Substitutions in a minibinder against a nucleotidyltransferase-like protein

The target, a nucleotidyltransferase-like protein: MEKLCFPPLFTPGFHDVLDYDLKVLCVDRFPSSTRRGMLYCNYVQLTSQIRSINSQFKCFLELWVDGSFTTEKPEPDDIDLLLVADYHALNTVPPMFQSQLELLVDRDYIKQNYSIDLLLLYKNNPSSNYENDRMYWRGCFGYDRNEHPKGLARVTL

The starting minibinder, 93 residues long: SEPLNKKEKRLLRLLMVQFLQALQAENQAKINDPGARVTYKDIAETFDKFVVAVREDWKKKASKKQLKALFRVLKRLKLEVEALADDFLAYLN

Predicted starting complex, target first:
């Protein structure tokens, strides 16, 4: 069976959305999907942890939502997320919260427990160039398998 | 003594997160009372209750090998809780 390339739900470029908009656009429009409801529940659980840390330490800026979850694929396997984090602010988080941060950046753990492929993009890291790294990920997420432009959802944290 | 492997380190991090949640929940009355303070004794008592609950939960399904790994991680967790005791008190008080 040939692997199908499903139409994206967003036109090319960033689309600034709230968490609830993702539910309407990616879940409610697929009432027969058995996976999309579960994936969204996992997204809410994970992002509530991200927002809880962020409310105290202002170390996360935005999420990019991509992958088959943002396409017409009826049963996506996972959600692809990119989390933009302030590296300097992360270094000021007290030691007692470091275990929570280490679990959050543990890509295999997050994938296993949430069916989310969570990548990080660091701003204000002296060892990297944020603008170059951002362009790289924009290229990775902003095109389909056939190199046609597609849209990304973006959630402010 | 022997370093924890990757799975054991992950378990340690999970248990530390769960312990912090238990510490806040068990001592909520003191945390919310400006005239009270959480103490080293409160941390120790919460930790002892936490360890009992975790061990009982794992005994239901875990193999002998998994329980041995759990005990190694719980010993390390105790050391880390002791090392963080001042940080816990500063945050909670």
């Amino acid at each position: 069976m040939e692997k199908l390339c499903f139409p994206p739900l967003f036109t090319p470029g960033f689309h600034d959305v709230l968490d609830y908009d993702l539910k309407v656009l990616c879940v409610d429009r697929f009432p027969s999907s058995t996976r999309r409801g579960m994936l969204y529940c996992n997204y809410v659980q994970l992002t509530s942890q991200i927002r809880s840390i962020n409310s105290q330490f202002k170390c996360f800026l935005e999420l990019w939502v991509d992958g088959s979850f943002t396409t017409e694929k009826p049963e996506p396997d996972d959600i692809d997320l990119l989390l933009v984090a302030d590296y300097h602010a992360l270094n000021t988080v007290p030691p007692m919260f470091q275990s929570q941060l280490e679990l959050l950046v543990d890509r295999d753990y997050i994938k296993q427990n949430y069916s989310i492929d969570l990548l990080l993009l660091y701003k204000n890291n002296p060892s990297s160039n944020y603008e170059n790294d951002r362009m790289y990920w924009r290229g990775c997420f902003g095109y389909d398998r056939n190199e046609h432009p597609k849209g990304l959802a973006r959630v402010t944290l | 003594s022997e370093p924890l492997n990757k799975k054991e380190k992950r378990l340690l991090r999970l248990l530390m997160v769960q312990f912090l949640q238990a510490l806040q929940a068990e001592n909520q009355a003191k945390i919310n009372d400006p005239g009270a303070r959480v103490t080293y004794k409160d941390i120790a008592e919460t930790f002892d209750k936490f360890v009992v609950a975790v061990r009982e939960d794992w005994k239901k399904k875990a193999s002998k090998k998994q329980l041995k790994a759990l005990f190694r991680v719980l010993k390390r967790l105790k050391l880390e809780v002791e090392a963080l005791a001042d940080d816990f008190l500063a945050y909670l008080n």

The target site had a largely nonpolar patch made of Phe57, Pro94, Pro95, Met96 and Phe97, accompanied by Gln56. It continued along the helical residues Ser99, Gln100, Glu102 and Leu103 to a more polar region, with Asp106 in a loop and Asp108, Tyr109 and Gln112 in a helix.

All structures and outcomes were computed rather than measured, with each effect judged by comparing how predicted interfaces scored. Each step was made on, and compared with, the best design so far, called the parent sequence.

Step 1. With p.Asn32Glu and p.Phe88Met, the binder scored above the starting design, which the model had been unable to place reliably. Met88, in binder helix 3, rested against target Met96, while Glu32 in helix 1 made no lasting contact. A flexible methionine may have fitted there more easily than a rigid ring, but neither substitution was tested alone. Both were carried forward.

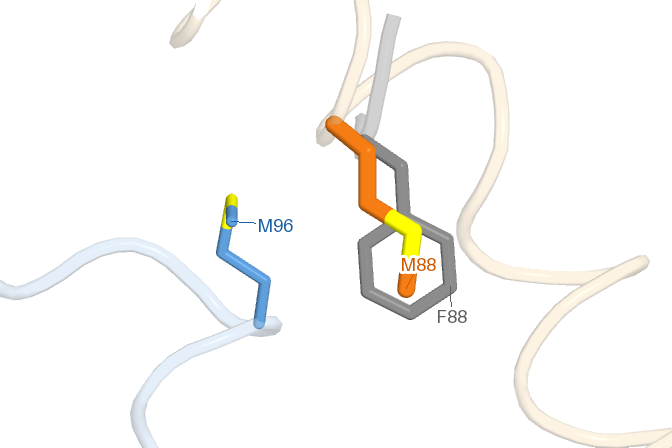
The p.Phe88Met substitution beside target Met96, with the old side chain gray, the new one orange and the target residue blue. Only one of the repeated predictions is pictured each time, with dashes for its possible hydrogen bonds; the text counts only contacts that most of the models share.

Step 2. After p.Tyr91Ser, computed binding went down sharply. Tyr91 in binder helix 3 had hydrogen-bonded to target Gln56 and lain against Gln56, Met96 and Phe97; the variant had no dependable pose. Serine kept a hydroxyl but probably lacked the reach and surface of the ring. Tyr91 stayed.

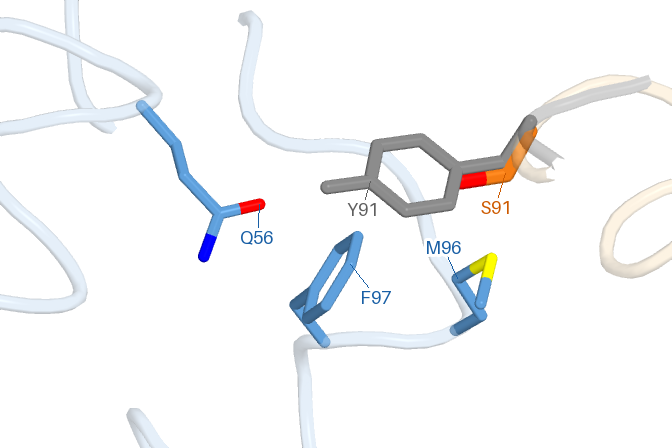
The p.Tyr91Ser variant laid onto the parent pose, with target Gln56, Met96 and Phe97.

Step 3. The substitution p.Arg13Lys scored above the parent sequence and was kept. At this helix 1 position, arginine and lysine both formed a salt bridge with target Glu102 and lay along Ser99, Glu102 and Leu103. Either positive charge suited the acidic partner, and the contacts did not explain the gain.

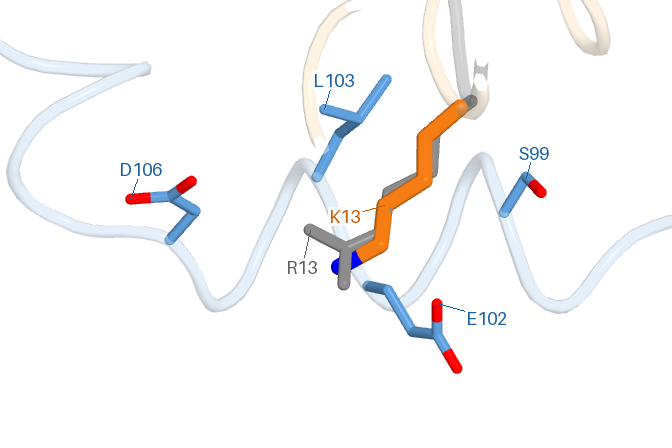
The p.Arg13Lys substitution with target Ser99, Glu102, Leu103 and Asp106.

Step 4. Computed binding went up with p.Leu20Val, in helix 1. Leucine had touched only target Met96, whereas valine met both Met96 and Phe97, and binder Tyr91 gained a contact with target Pro94. The shorter side chain may have let the binder settle closer to the nonpolar patch. Val20 joined the parent sequence.

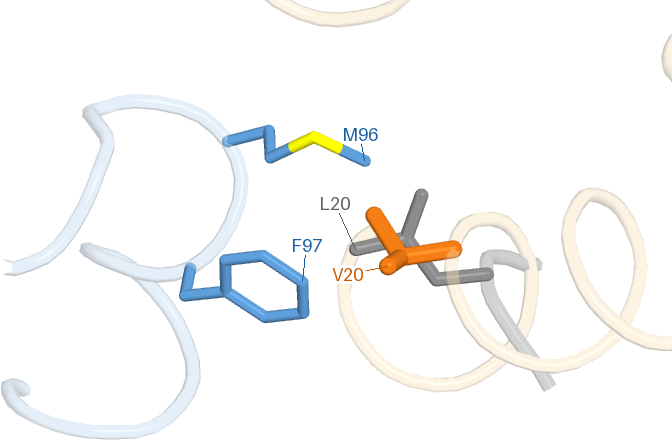
The p.Leu20Val substitution beside target Met96 and Phe97.

Step 5. Combining p.Val20Ala with p.Tyr91Ile gave a variant that scored far below the parent sequence and was dropped. It could not be placed with confidence. In the parent, Val20 had covered target Met96 and Phe97, and Tyr91 had touched those two plus Phe57 and Pro94. Both replacements were nonpolar but smaller, so lost packing was a plausible cause at either position.

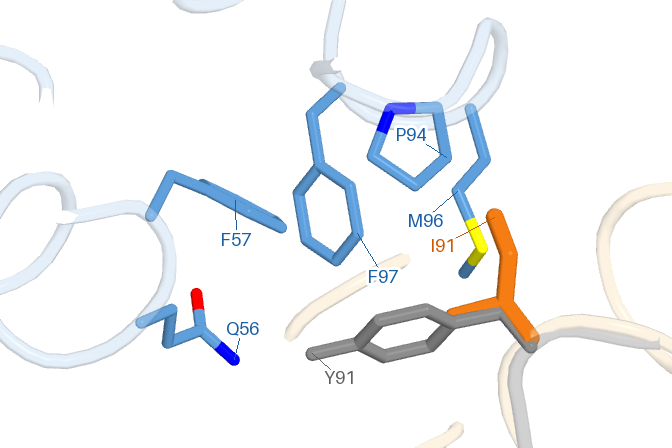
The p.Tyr91Ile substitution laid onto the parent pose, with target Gln56, Phe57, Pro94, Met96 and Phe97.

Step 6. The pair p.Val20Trp and p.Leu84Tyr sent computed binding far down and was not kept. Val20 had sat against target Met96 and Phe97, and Leu84 in binder helix 3 against target Pro95. With two large aromatic residues in their place, no reliable pose emerged. Either ring could have crowded the patch.

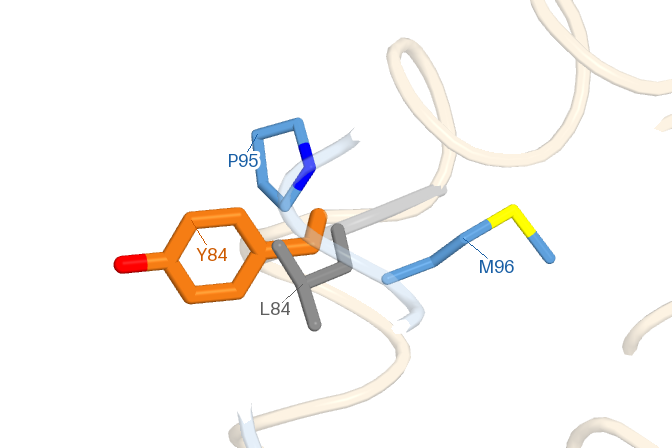
The p.Leu84Tyr substitution laid onto the parent pose, with target Pro95 and Met96.

Step 7. A variant carrying p.Leu84Phe and p.Tyr91Leu scored far below the parent sequence, which was retained. The model found no convincing arrangement to replace the one with Leu84 on target Pro95 and Tyr91 across the nonpolar patch. Adding a ring at one helix 3 position apparently did not make up for removing one at another, and may itself have done harm.

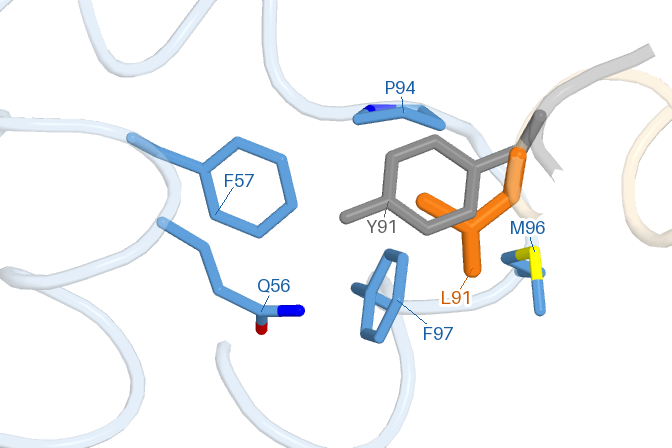
The p.Tyr91Leu substitution laid onto the parent pose, with target Gln56, Phe57, Pro94, Met96 and Phe97.

Step 8. With p.Leu14Tyr, in helix 1, computed binding went down steeply. Leucine had nestled against target Leu103, but tyrosine only grazed Leu103 and Tyr109, and binder Leu84 lost its contact with target Pro95. That loss on another helix suggested that the bulky ring had shifted the binder as a whole. The substitution was discarded.

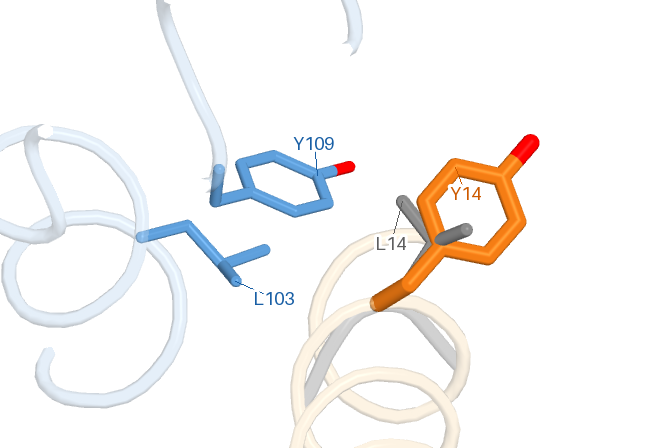
The p.Leu14Tyr substitution with target Leu103 and Tyr109.

Step 9. The p.Met16Leu variant scored far below the parent sequence. Met16 in binder helix 1 had leaned on target Ser99, and with leucine the binder's placement became uncertain. A branched side chain may have fitted poorly where the slender methionine lay, although that contact alone hardly explained so large a fall. Met16 remained.

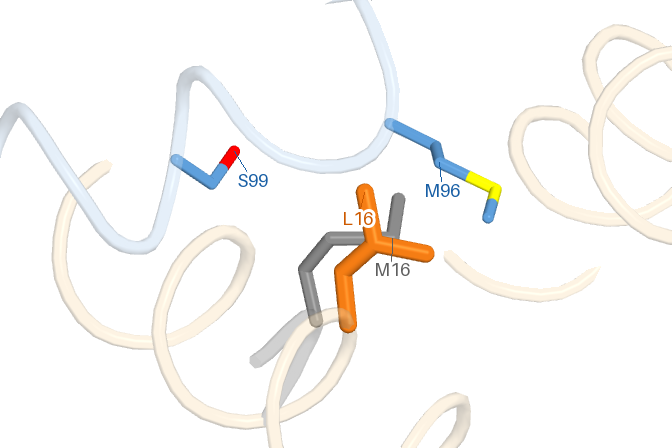
The p.Met16Leu substitution with target Met96 and Ser99.

Step 10. Together, p.Arg10Ile and p.Asp87Glu left computed binding about level. In helix 1, Ile10 gave up arginine's salt bridge to target Asp106, kept the contact with Tyr109 and added one with Leu103. In helix 3, Glu87 still touched target Pro95 but lacked aspartate's hydrogen bond to the Met96 backbone, and binder Leu84 came away from Pro95. New nonpolar packing may have offset these losses. Neither substitution was adopted.

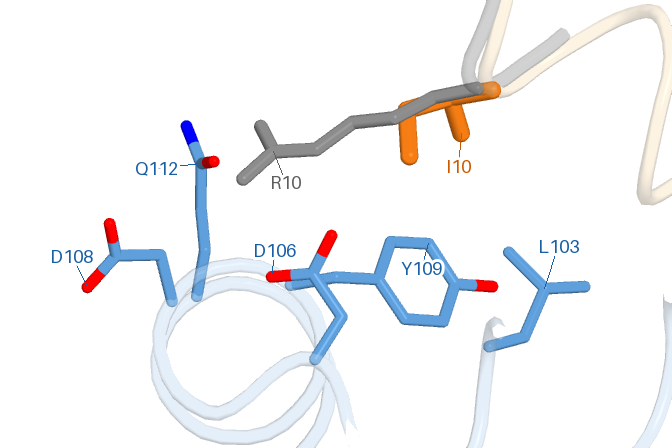
The p.Arg10Ile substitution with target Leu103, Asp106, Asp108, Tyr109 and Gln112.

Step 11. A variant carrying p.Leu14Glu and p.Phe71Glu scored above the parent sequence and replaced it. Where Leu14 had touched target Leu103, Glu14 lay against Tyr109 and hydrogen-bonded to it, a natural pairing for a carboxylate and a tyrosine hydroxyl. Binder position 71, in helix 3, had no consistent target contact before or after. The new bond offered a plausible explanation, but the two effects were not separated.

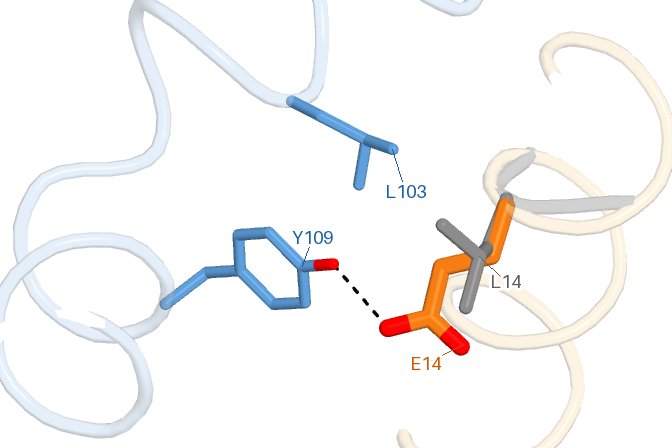
The p.Leu14Glu substitution with target Leu103 and Tyr109.

Step 12. Computed binding went far down with p.Gln24Thr and p.Asp87Trp, and both were set aside. Gln24 in binder helix 1 had only brushed target Gln56 and Phe97, whereas binder Asp87 had touched Pro95 and hydrogen-bonded to the Met96 backbone. The variant had no trustworthy pose. Tryptophan, bulky and unable to accept such a bond, was the likelier cause, though it was not tested alone.

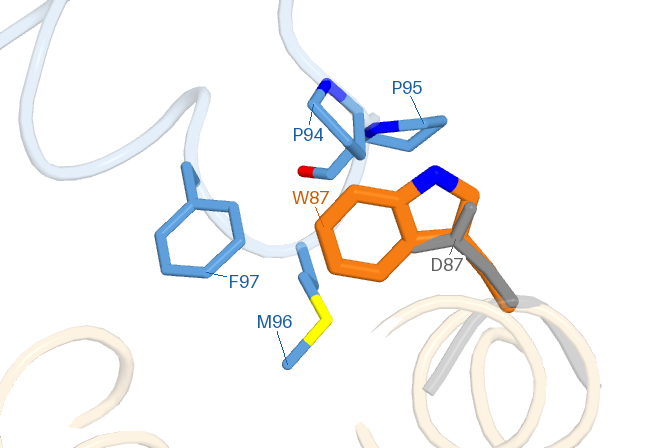
The p.Asp87Trp substitution laid onto the parent pose, with target Pro94, Pro95, Met96 and Phe97.

Step 13. With p.Lys13Leu and p.Tyr91Ala, the binder scored far below the parent sequence, which stood unchanged. The first substitution removed the charge that had paired with target Glu102. The second removed the side chain that had spanned the nonpolar patch and hydrogen-bonded to target Gln56. No reliable pose remained, as in every other variant lacking Tyr91, so the cost of losing Lys13 could not be judged.

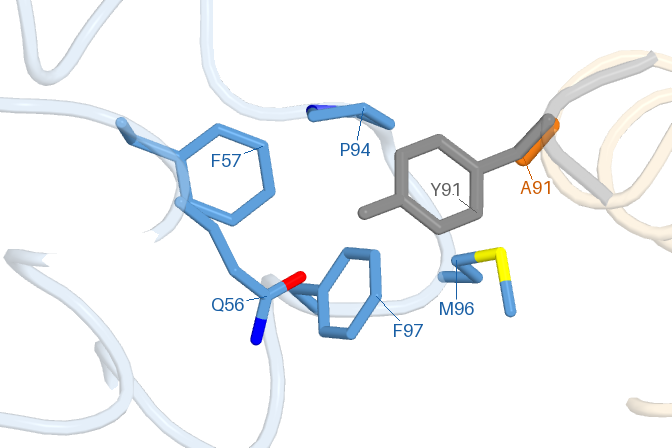
The p.Tyr91Ala substitution laid onto the parent pose, with target Gln56, Phe57, Pro94, Met96 and Phe97.

Step 14. The substitution p.Arg10Thr scored about even with the parent sequence and was not carried forward. Arginine had made a salt bridge with target Asp106, a hydrogen bond to Gln112 and a contact with Tyr109; threonine kept only the last. Polar bonds at a protein surface compete with water, which may be why these seemed to add little.

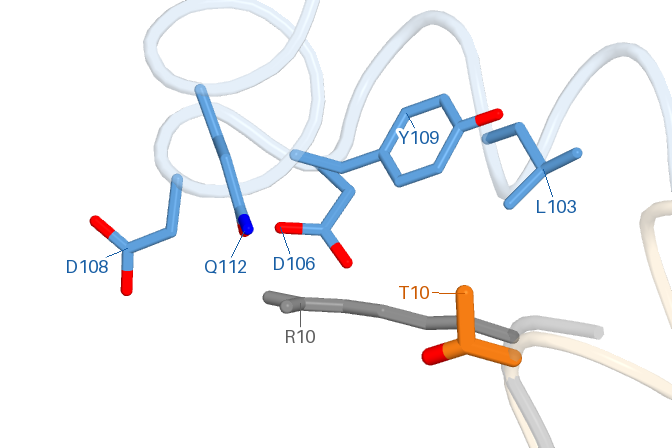
The p.Arg10Thr substitution with target Leu103, Asp106, Asp108, Tyr109 and Gln112.

Step 15. After p.Val17His, in helix 1, computed binding went down by a wide margin. Valine had fitted against target Ser99 and Gln100, but histidine met only Gln100, and binder Leu84 lost touch with target Pro95. The larger, more polar ring may have wedged the surfaces apart. Val17 was retained.

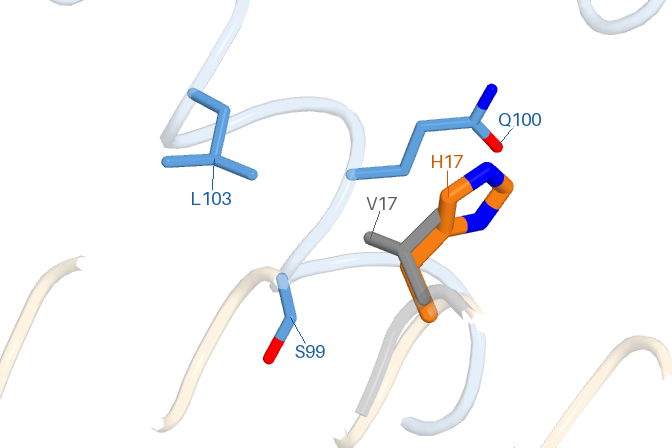
The p.Val17His substitution with target Ser99, Gln100 and Leu103.

Step 16. The pair p.Val20Thr and p.Asp87Glu scored far below the parent sequence and was rejected. Thr20 kept the contact with target Phe97 but lost Met96, while binder Glu87 stayed on Pro95 without the hydrogen bond to the Met96 backbone. Since p.Asp87Glu had been tolerated in step 10, suspicion fell on threonine's hydroxyl facing a nonpolar surface. That inference was tentative, because the partner substitution and the parent sequence both differed.

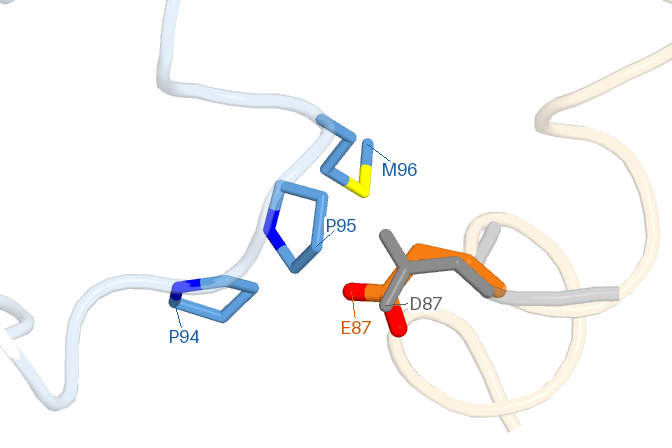
The p.Asp87Glu substitution with target Pro94, Pro95 and Met96.

The best design was the parent sequence reached in step 11, carrying p.Arg13Lys, p.Leu14Glu, p.Leu20Val, p.Asn32Glu, p.Phe71Glu and p.Phe88Met. It scored far above the start, and its interface was predicted with confidence.

Its sequence: SEPLNKKEKRLLKELMVQFVQALQAENQAKIEDPGARVTYKDIAETFDKFVVAVREDWKKKASKKQLKALERVLKRLKLEVEALADDMLAYLN

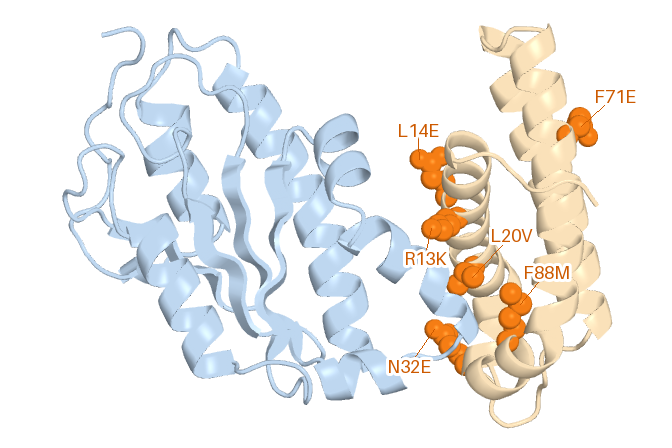
The final complex, with the target pale blue, the binder pale orange and the side chains that differ from the start as orange spheres.

Against this target, the predictions favored a closely fitted cover for the patch around Met96 and Phe97. On the binder, that meant the ring and hydroxyl of Tyr91, a compact nonpolar Val20, nonpolar Leu84 and Met88, and a short hydrogen-bond acceptor, Asp87, facing the target backbone. Along binder helix 1, they favored a flexible Met16, a small Val17, a positive Lys13 opposite target Glu102, and Glu14 as a partner for target Tyr109. The support for Glu14, Leu84, Asp87 and Met88 came only from paired substitutions, and binder position 10 was tolerant despite its salt bridge. The predictions argued against shrinking Tyr91, placing rings at positions 14 or 17, or using leucine at 16, and, less directly, against bulk at 20, 84 or 87 and polarity at 20.